# Side-chain changes in a minibinder against a Rhodococcus cyclase

The target is a cyclase from Rhodococcus oxybenzonivorans.

Target sequence: MRIPKIGDGNRAADNRCSKRQENTPTEEDTMFALHIENKVENYENWKTGFDTYNDFRRDNGVLAYRVSRHAHDPHLVYVDLDFATRDEAAAFIEHLDEIRRTPQSRAAVLSYQPPELRDVTDQRTLR

Starting minibinder sequence: SSLRERRRAELEAWLKDEGFVEELVRLISRFLQIAKARRGGSLTYEEEKARVRGILFMALGPLFSSLSEEEQERLVERFMERRRQ

In silico complex, binder last:
């Protein structure tokens, strides 16, 4: 189990204007995101492996992430990773490609899609 | 002859392949260099070990996760020692 798959990013050309004025949680500094869709054979095995990558994610600029599963198909798993910069997000795609090339890394992921790069134009918590 | 037994046998076969082990050591070394650059140039032994464990999960997947915790720890220590040579 293990490696998130990749998708092509998309850049939204938008000129504004989140404020970065406080010492708030790091997800408020997010300007780019990767969206990754996996089809996995066994979620618990995949998630166990996924959870061991947090130092790797942190070392490579991931500020925060969310894991979700399709409400009606437990094999469809979605990962959203947040980054401060485009360069960090793009480099992370390359790192995932390098890991994915090992034959064993693909055993728990049933299909491949490249991570999709996204330009985050707004992110808020409403509580 | 369970799935777990087959995975363990496959892992043992890969660990005897010196080319594979060297390639995995190079991957580990590269990711540790990235981590050190991000963290001001150094990591403690325990910080390095945690990252090696994560990389082994990434690269070996079910072959690693099917091992007991003690077996995982021994493999991590093996790669810690090997990459210093």
């Amino acid at each position: 189990m293990r490696i998130p798959k990749i998708g092509d990013g998309n850049r939204a050309a938008d000129n504004r204007c989140s404020k970065r004025q406080e010492n708030t949680p790091t997800e408020e500094d997010t300007m780019f995101a990767l969206h990754i869709e996996n089809k996995v054979e066994n979620y618990e095995n995949w998630k166990t492996g996924f959870d061991t990558y947090n130092d790797f994610r942190r070392d490579n600029g991931v500020l925060a992430y969310r894991v979700s599963r399709h409400a009606h198909d437990p094999h469809l798993v979605y990962v959203d990773l947040d980054f401060a910069t485009r360069d960090e997000a793009a480099a992370f795609i390359e790192h995932l490609d390098e890991i994915r090339r090992t034959p064993q890394s693909r055993a728990a992921v049933l299909s491949y899609q490249p991570p999709e790069l996204r330009d985050v134009t707004d992110q808020r918590t409403l509580r | 002859s369970s799935l777990r037994e087959r995975r363990r046998a496959e892992l043992e076969a890969w660990l005897k392949d010196e080319g594979f082990v060297e390639e995995l050591v190079r991957l580990i070394s590269r990711f540790l260099q990235i981590a050190k650059a991000r963290r001001g140039g150094s990591l403690t032994y325990e910080e390095e070990k945690a990252r090696v464990r994560g990389i082994l999960f990434m690269a070996l997947g079910p072959l690693f996760s099917s091992l007991s915790e003690e077996e995982q720890e021994r493999l991590v220590e093996r790669f810690m020692e090997r990459r210093r040579q």

All structures here are computed models of target and binder together, and every outcome is a prediction drawn from them rather than a measurement.

## R39Y

The first design replaces R39, in the binder's second helix, with tyrosine. The arginine has no assignable contacts, since the starting binder cannot be placed reliably on the target. The variant is more likely to bind, by the model, and becomes the incumbent. Y39 lies against target D59 and hydrogen-bonds to it, so a rigid ring with a hydroxyl donor may help fix the binder's position.

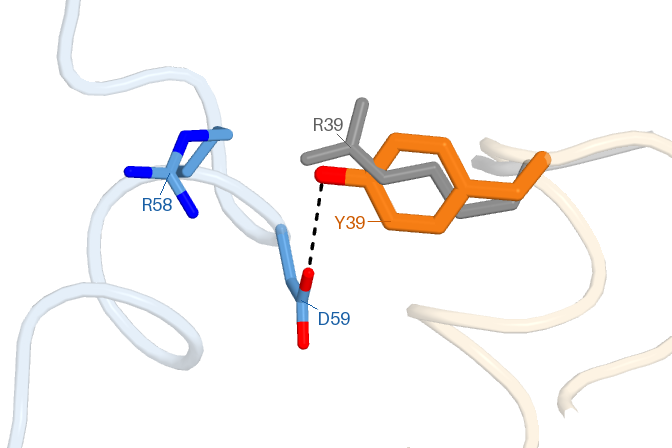
R39Y beside target R58 and D59, with the old side chain in gray, the new one in orange and target residues in blue. Here and below, any dashes link polar atoms that lie close in one sampled model; the text goes by what most predictions agree on, which may be fewer bonds.

## F31L and M58I

Binder F31, in helix 2, rests against target F56, H95 and I99. Binder M58, in helix 3, meets target Y53, F56 and I99 and makes a backbone hydrogen bond to Y53. Changing them to leucine and isoleucine lowers predicted affinity. The model no longer settles on a binding position. Both replacements are hydrophobic, suggesting that shape matters on this patch, though neither can be blamed individually.

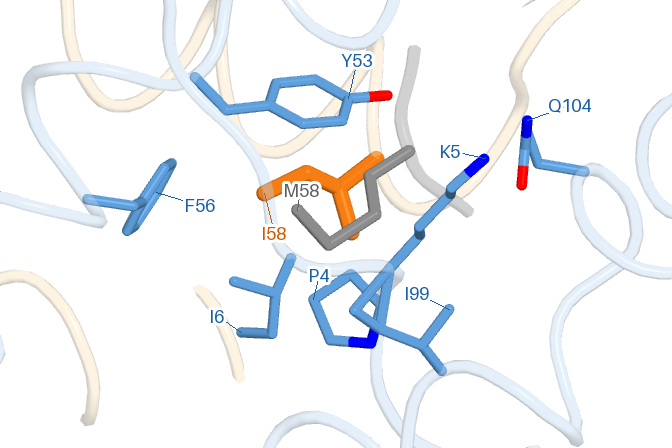
M58I with target Y53, F56, I99 and nearby residues.

## L63Q

Binder L63, in helix 4, has no consistent contact with the target. With glutamine there, the design comes out far ahead in the prediction and is carried forward. Q63 only grazes target A108, but other contacts rearrange. Binder W14 moves from target P103 to A108, binder D17 hydrogen-bonds to target Q104, and binder F20 meets target T102, while backbone bonds from binder M58 and A59 to target Y53 and T102 disappear. The benefit probably comes indirectly, through how the binder sits.

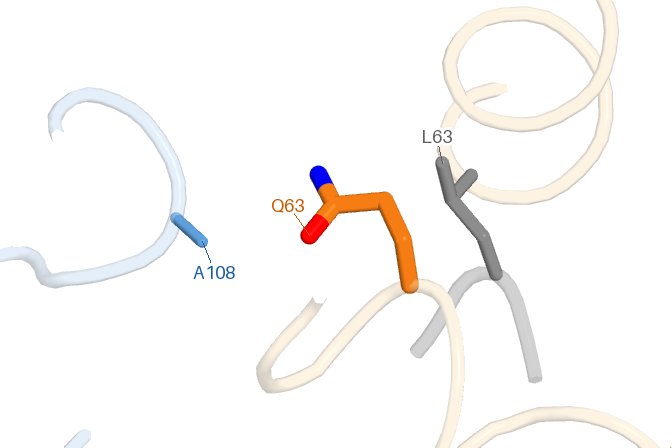
L63Q near target A108.

## W14L

In binder helix 1, W14 spans target Q104 and A108. Leucine in its place is predicted to destabilize the complex. L14 reaches only Q104, and binder D17, F20 and E23 each lose a contact, although binder A59 regains its backbone bond to target T102. The broad indole seems to support this edge of the interface.

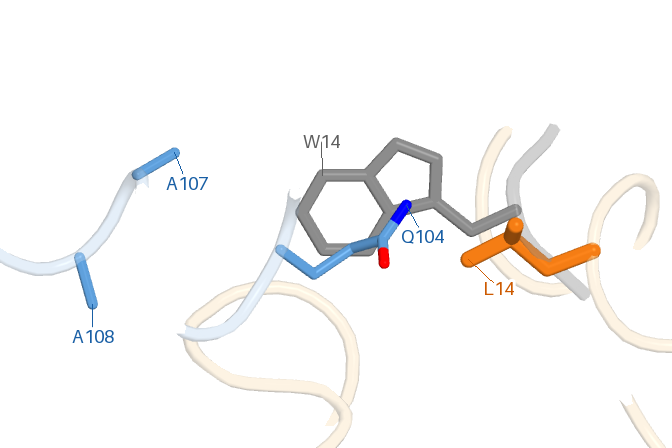
W14L with target Q104, A107 and A108.

## F20Y

Binder F20, in helix 2, lies against target T102 and Q104. Adding a hydroxyl to make tyrosine leaves the design much less likely to bind, by the model. Y20 touches the same two residues, so the contacts do not explain the drop.

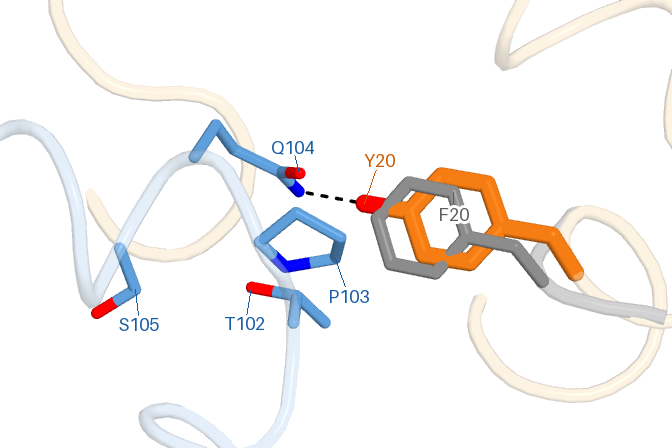
F20Y beside target residues T102 to S105.

## F57E

This design puts glutamate at binder F57, which faces target G49 and Y53 from helix 3. Predicted affinity is about the same, and the incumbent stays. The binder shifts, bringing E57 against target T52. Binder W14 and D17 lose their hold on target Q104 and A108, while binder W14, F20 and A59 find contacts at target P103 and T102. The new arrangement may compensate for the missing ring.

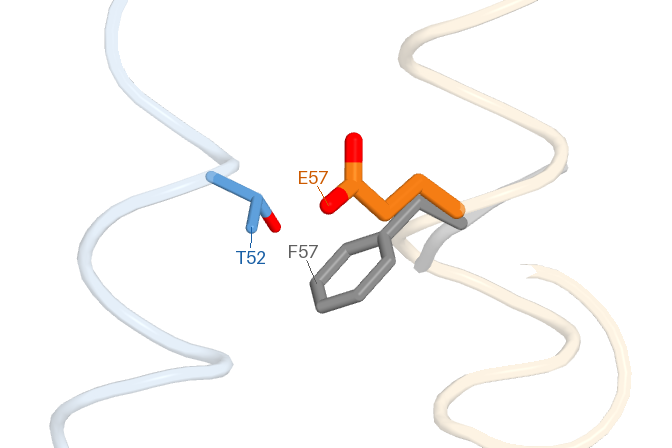
F57E near target T52, with the old binder superimposed on the new pose.

## L3E and E23R

Binder L3, in helix 1, brushes target E41, and binder E23, in helix 2, rests on target T102. With glutamate and arginine in these places, the design falls far behind in the prediction. E3 has no lasting contact, R23 only skims target R101, and binder W14, D17 and F57 lose contacts. Each change puts a charge near a like charge, so either could be responsible.

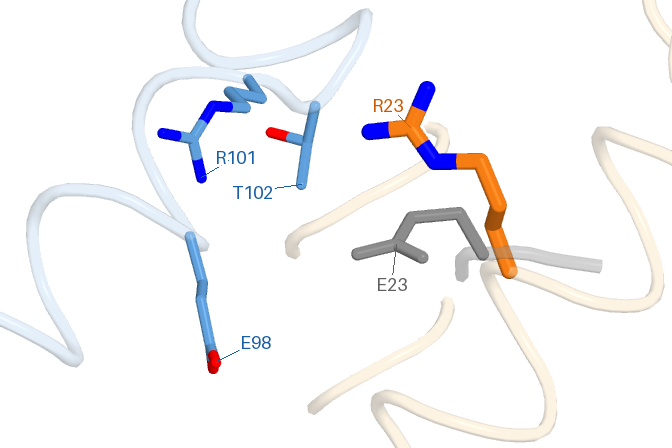
E23R with target E98, R101 and T102.

## G61A

G61 lies in a binder loop, just touching target A108. Alanine here gives much lower predicted affinity. That light contact goes, as does a backbone hydrogen bond from binder A59 to target S105. The loop may need a conformation that glycine adopts more easily.

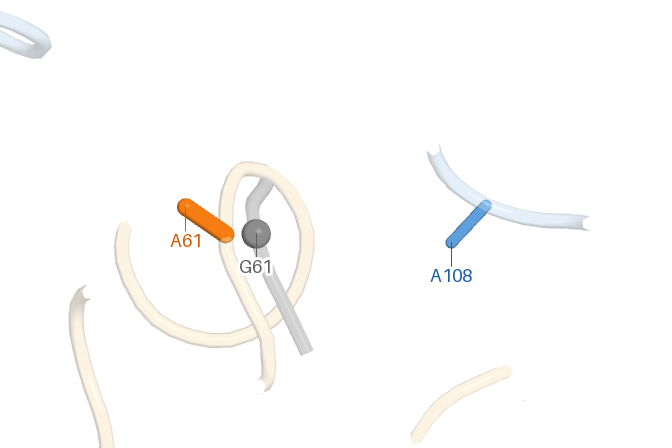
G61A near target A108.

## F57Y and L60S

Two helix 3 residues of the binder change together: F57, against target G49 and Y53, and L60, at the fringe of target A108. The pair is predicted to destabilize the complex greatly. Y57 meets target G49 and T52, S60 grazes target Q104, and the binder loses W14's contact with A108 and D17's bond to Q104. Position 57 tolerates glutamate, which casts suspicion on the lost leucine, but the serine is not tested alone.

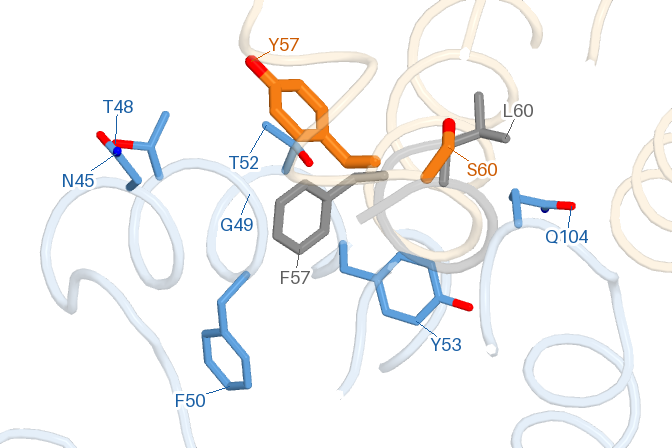
F57Y and L60S with target residues including G49, T52, Y53 and Q104.

## R53Q

Binder R53, in helix 3, makes only glancing contact with target T52. Glutamine leaves the prediction essentially level, and the incumbent is retained. Q53 touches T52 just as lightly, suggesting that the positive charge contributes little.

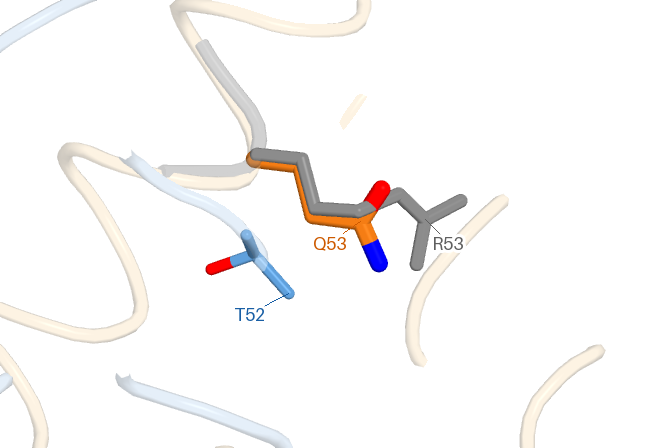
R53Q beside target T52.

## M58R

Here arginine replaces binder M58, which nestles among target Y53, F56 and I99. By the model, binding becomes far less likely. No dependable placement remains, plausibly because a charge is costly to bury among these side chains. Together with the earlier isoleucine variant, this suggests that the site suits a flexible, nonpolar chain.

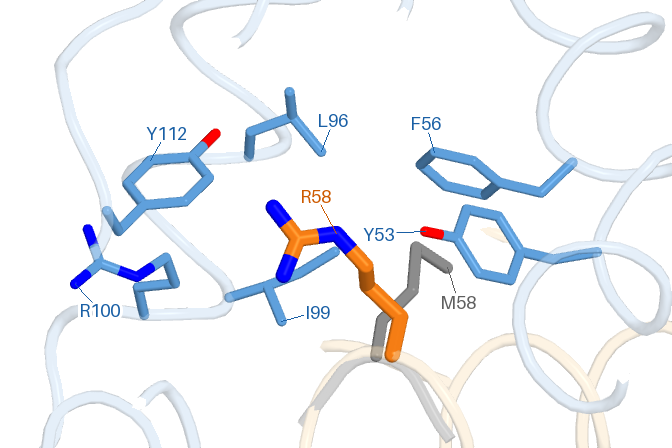
M58R superimposed on the earlier design's pose, with target Y53, F56, I99 and their neighbors.

## I34F

Binder I34, in helix 2, sits at the edge of contact with target D59, N60 and H95. Predicted affinity is much lower with phenylalanine. F34 presses more closely on D59 and N60, and binder R53 on target T52, but binder R51, F57 and M58 lose packing against target D59, Y53 and F56, respectively. The ring may wedge the central interface apart.

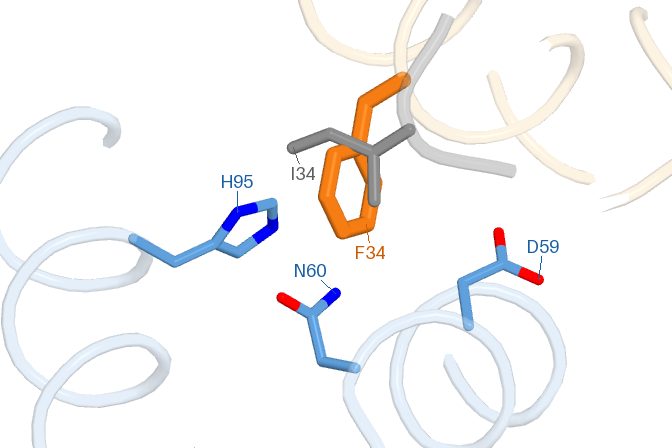
I34F with target D59, N60 and H95.

## W14N

Binder W14, which covers target Q104 and A108, now becomes asparagine. This design comes out far behind in the prediction. N14 hydrogen-bonds to Q104 and binder Q63 moves against it, but binder D17 loses its bond there, and binder F20 and E23 leave target T102. As with leucine, a smaller side chain appears unable to do the indole's job, even with a new hydrogen bond.

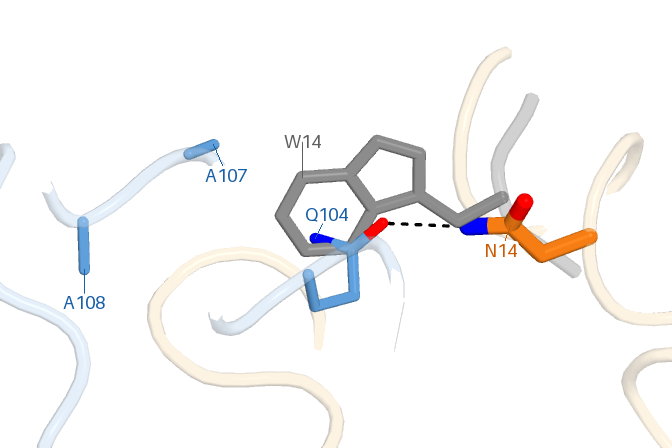
W14N with target Q104, A107 and A108.

## D17S

From a binder loop, D17 hydrogen-bonds to target Q104. Serine is predicted to destabilize the complex severely. S17 makes no regular contact, and binder W14, E23 and F57 each lose one. Serine is probably too short to keep a bond that helps steady this arrangement.

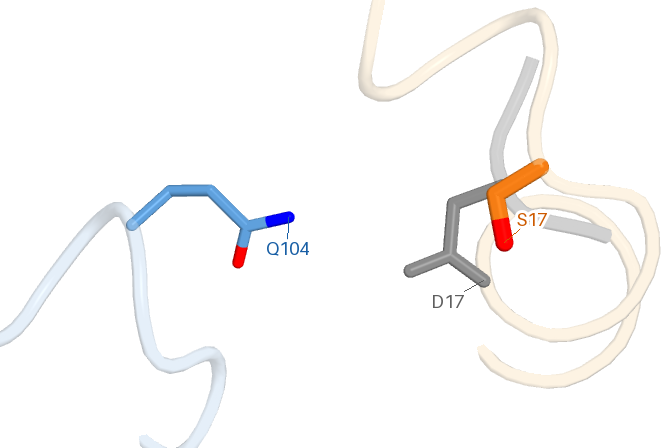
D17S beside target Q104.

## R53L

This design places leucine at binder R53, which just reaches target T52. Predicted affinity rises, and it becomes the incumbent. L53 touches T52 no more closely, so the contacts offer no explanation. Since glutamine is neutral in effect, removing the charge seems insufficient, and leucine's nonpolar surface in this helix may be what helps.

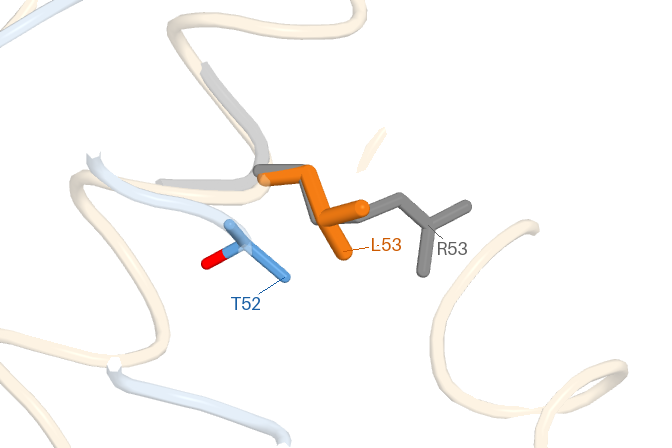
R53L beside target T52.

## L3Y and R30K

Binder L3 brushes target E41, while binder R30, in helix 2, forms a salt bridge with target E98. Tyrosine and lysine together are predicted to stabilize the complex, and both are kept. Y3 hydrogen-bonds to E41, and K30 preserves the salt bridge while lying against E98. Binder R26 also pairs with E98, though it approaches the like-charged target R101. Better pairing with the two glutamates is a plausible cause, but the credit cannot be divided.

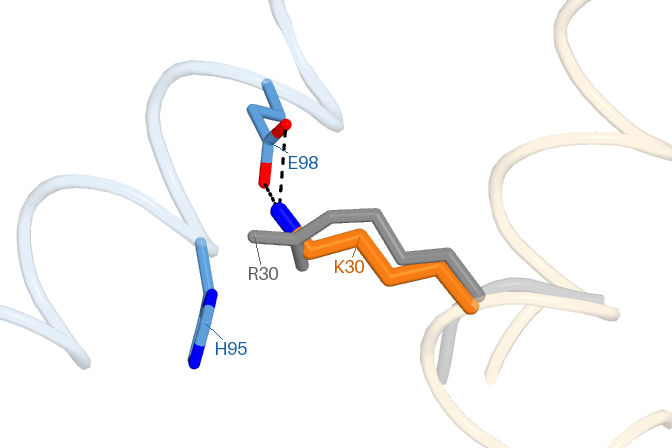
R30K with target H95 and E98.

## R51E

Binder R51, in helix 3, rests against target D55 and forms salt bridges with both D55 and D59. Reversing its charge makes the design far less likely to bind, by the model. The binder loses any well-defined position, as expected if glutamate is repelled by the two aspartates.

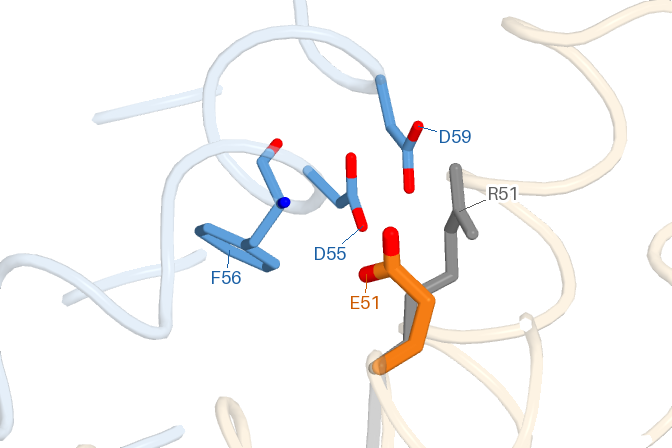
R51E superimposed on the earlier design's pose, with target D55, F56 and D59.

## R51K

Lysine is next to replace binder R51, the bridge between target D55 and D59. The design comes out behind in the prediction, though by less than with glutamate. K51 pairs only with D59, and binder Y3 loses its bond to target E41. Charge alone seems insufficient, probably because arginine's broad guanidinium group can engage both aspartates.

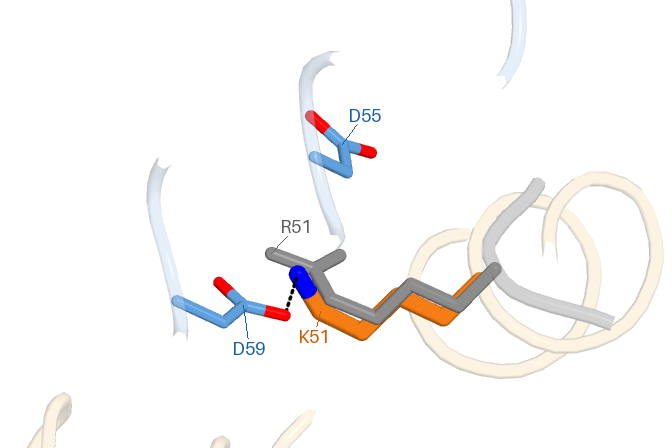
R51K with target D55 and D59.

## R38W

Binder R38, in helix 2, hydrogen-bonds to the backbone of target R58 and lies against target D59. With tryptophan, predicted affinity drops sharply. W38 touches target P4 and D59 and bonds to the D59 backbone instead, while binder M58 loses a backbone bond to target R100. The bulky ring may disturb the neighboring interface, and it removes a positive charge beside an acidic residue.

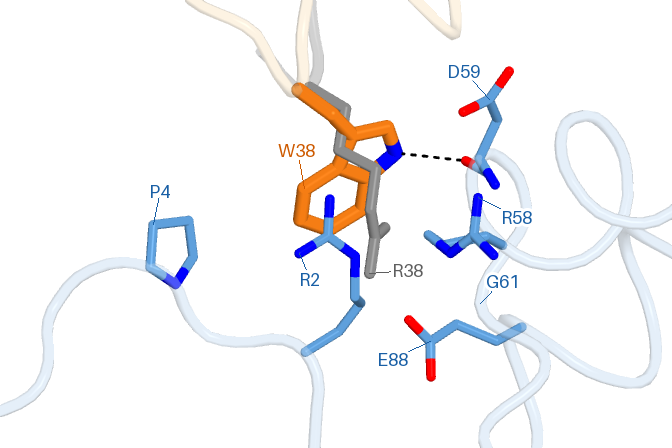
R38W with target P4, R58, D59 and surrounding residues.

## The design with L3Y, R30K, R39Y, R53L and L63Q

The best design carries these five changes. It comes out far ahead of the start in the prediction, with a confidently modeled interface.

Final sequence: SSYRERRRAELEAWLKDEGFVEELVRLISKFLQIAKARYGGSLTYEEEKARVLGILFMALGPQFSSLSEEEQERLVERFMERRRQ

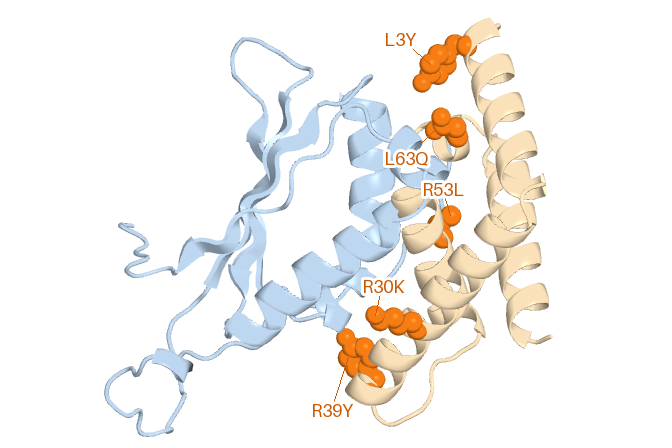
The whole final complex, with the target in pale blue, the binder in pale orange and side chains that differ from the start as orange spheres.

## What this target wants from a binder

The predictions favor a hydrophobic center, with binder F31 and M58 covering target Y53, F56, H95 and I99. Binder F57 lies alongside but is more tolerant of change.

Around this center, the target's acidic residues suit positive charges and hydrogen-bond donors. Arginine at binder 51 spans target D55 and D59, with binder R38 and Y39 also engaging D59. Binder R26 and K30 pair with target E98, and binder Y3 and R7 with target E41.

Along target T102 to A108, the models prefer tryptophan at binder 14, aspartate at 17, phenylalanine at 20 and glycine at 61. Binder L53 and Q63 are favored despite little direct contact.

The predictions argue against a positive charge at binder 58, a negative one at 51, smaller side chains at 14 or 17, tyrosine at 20 and bulky rings at 34 or 38. A new local contact is often a poor trade when established ones are lost elsewhere.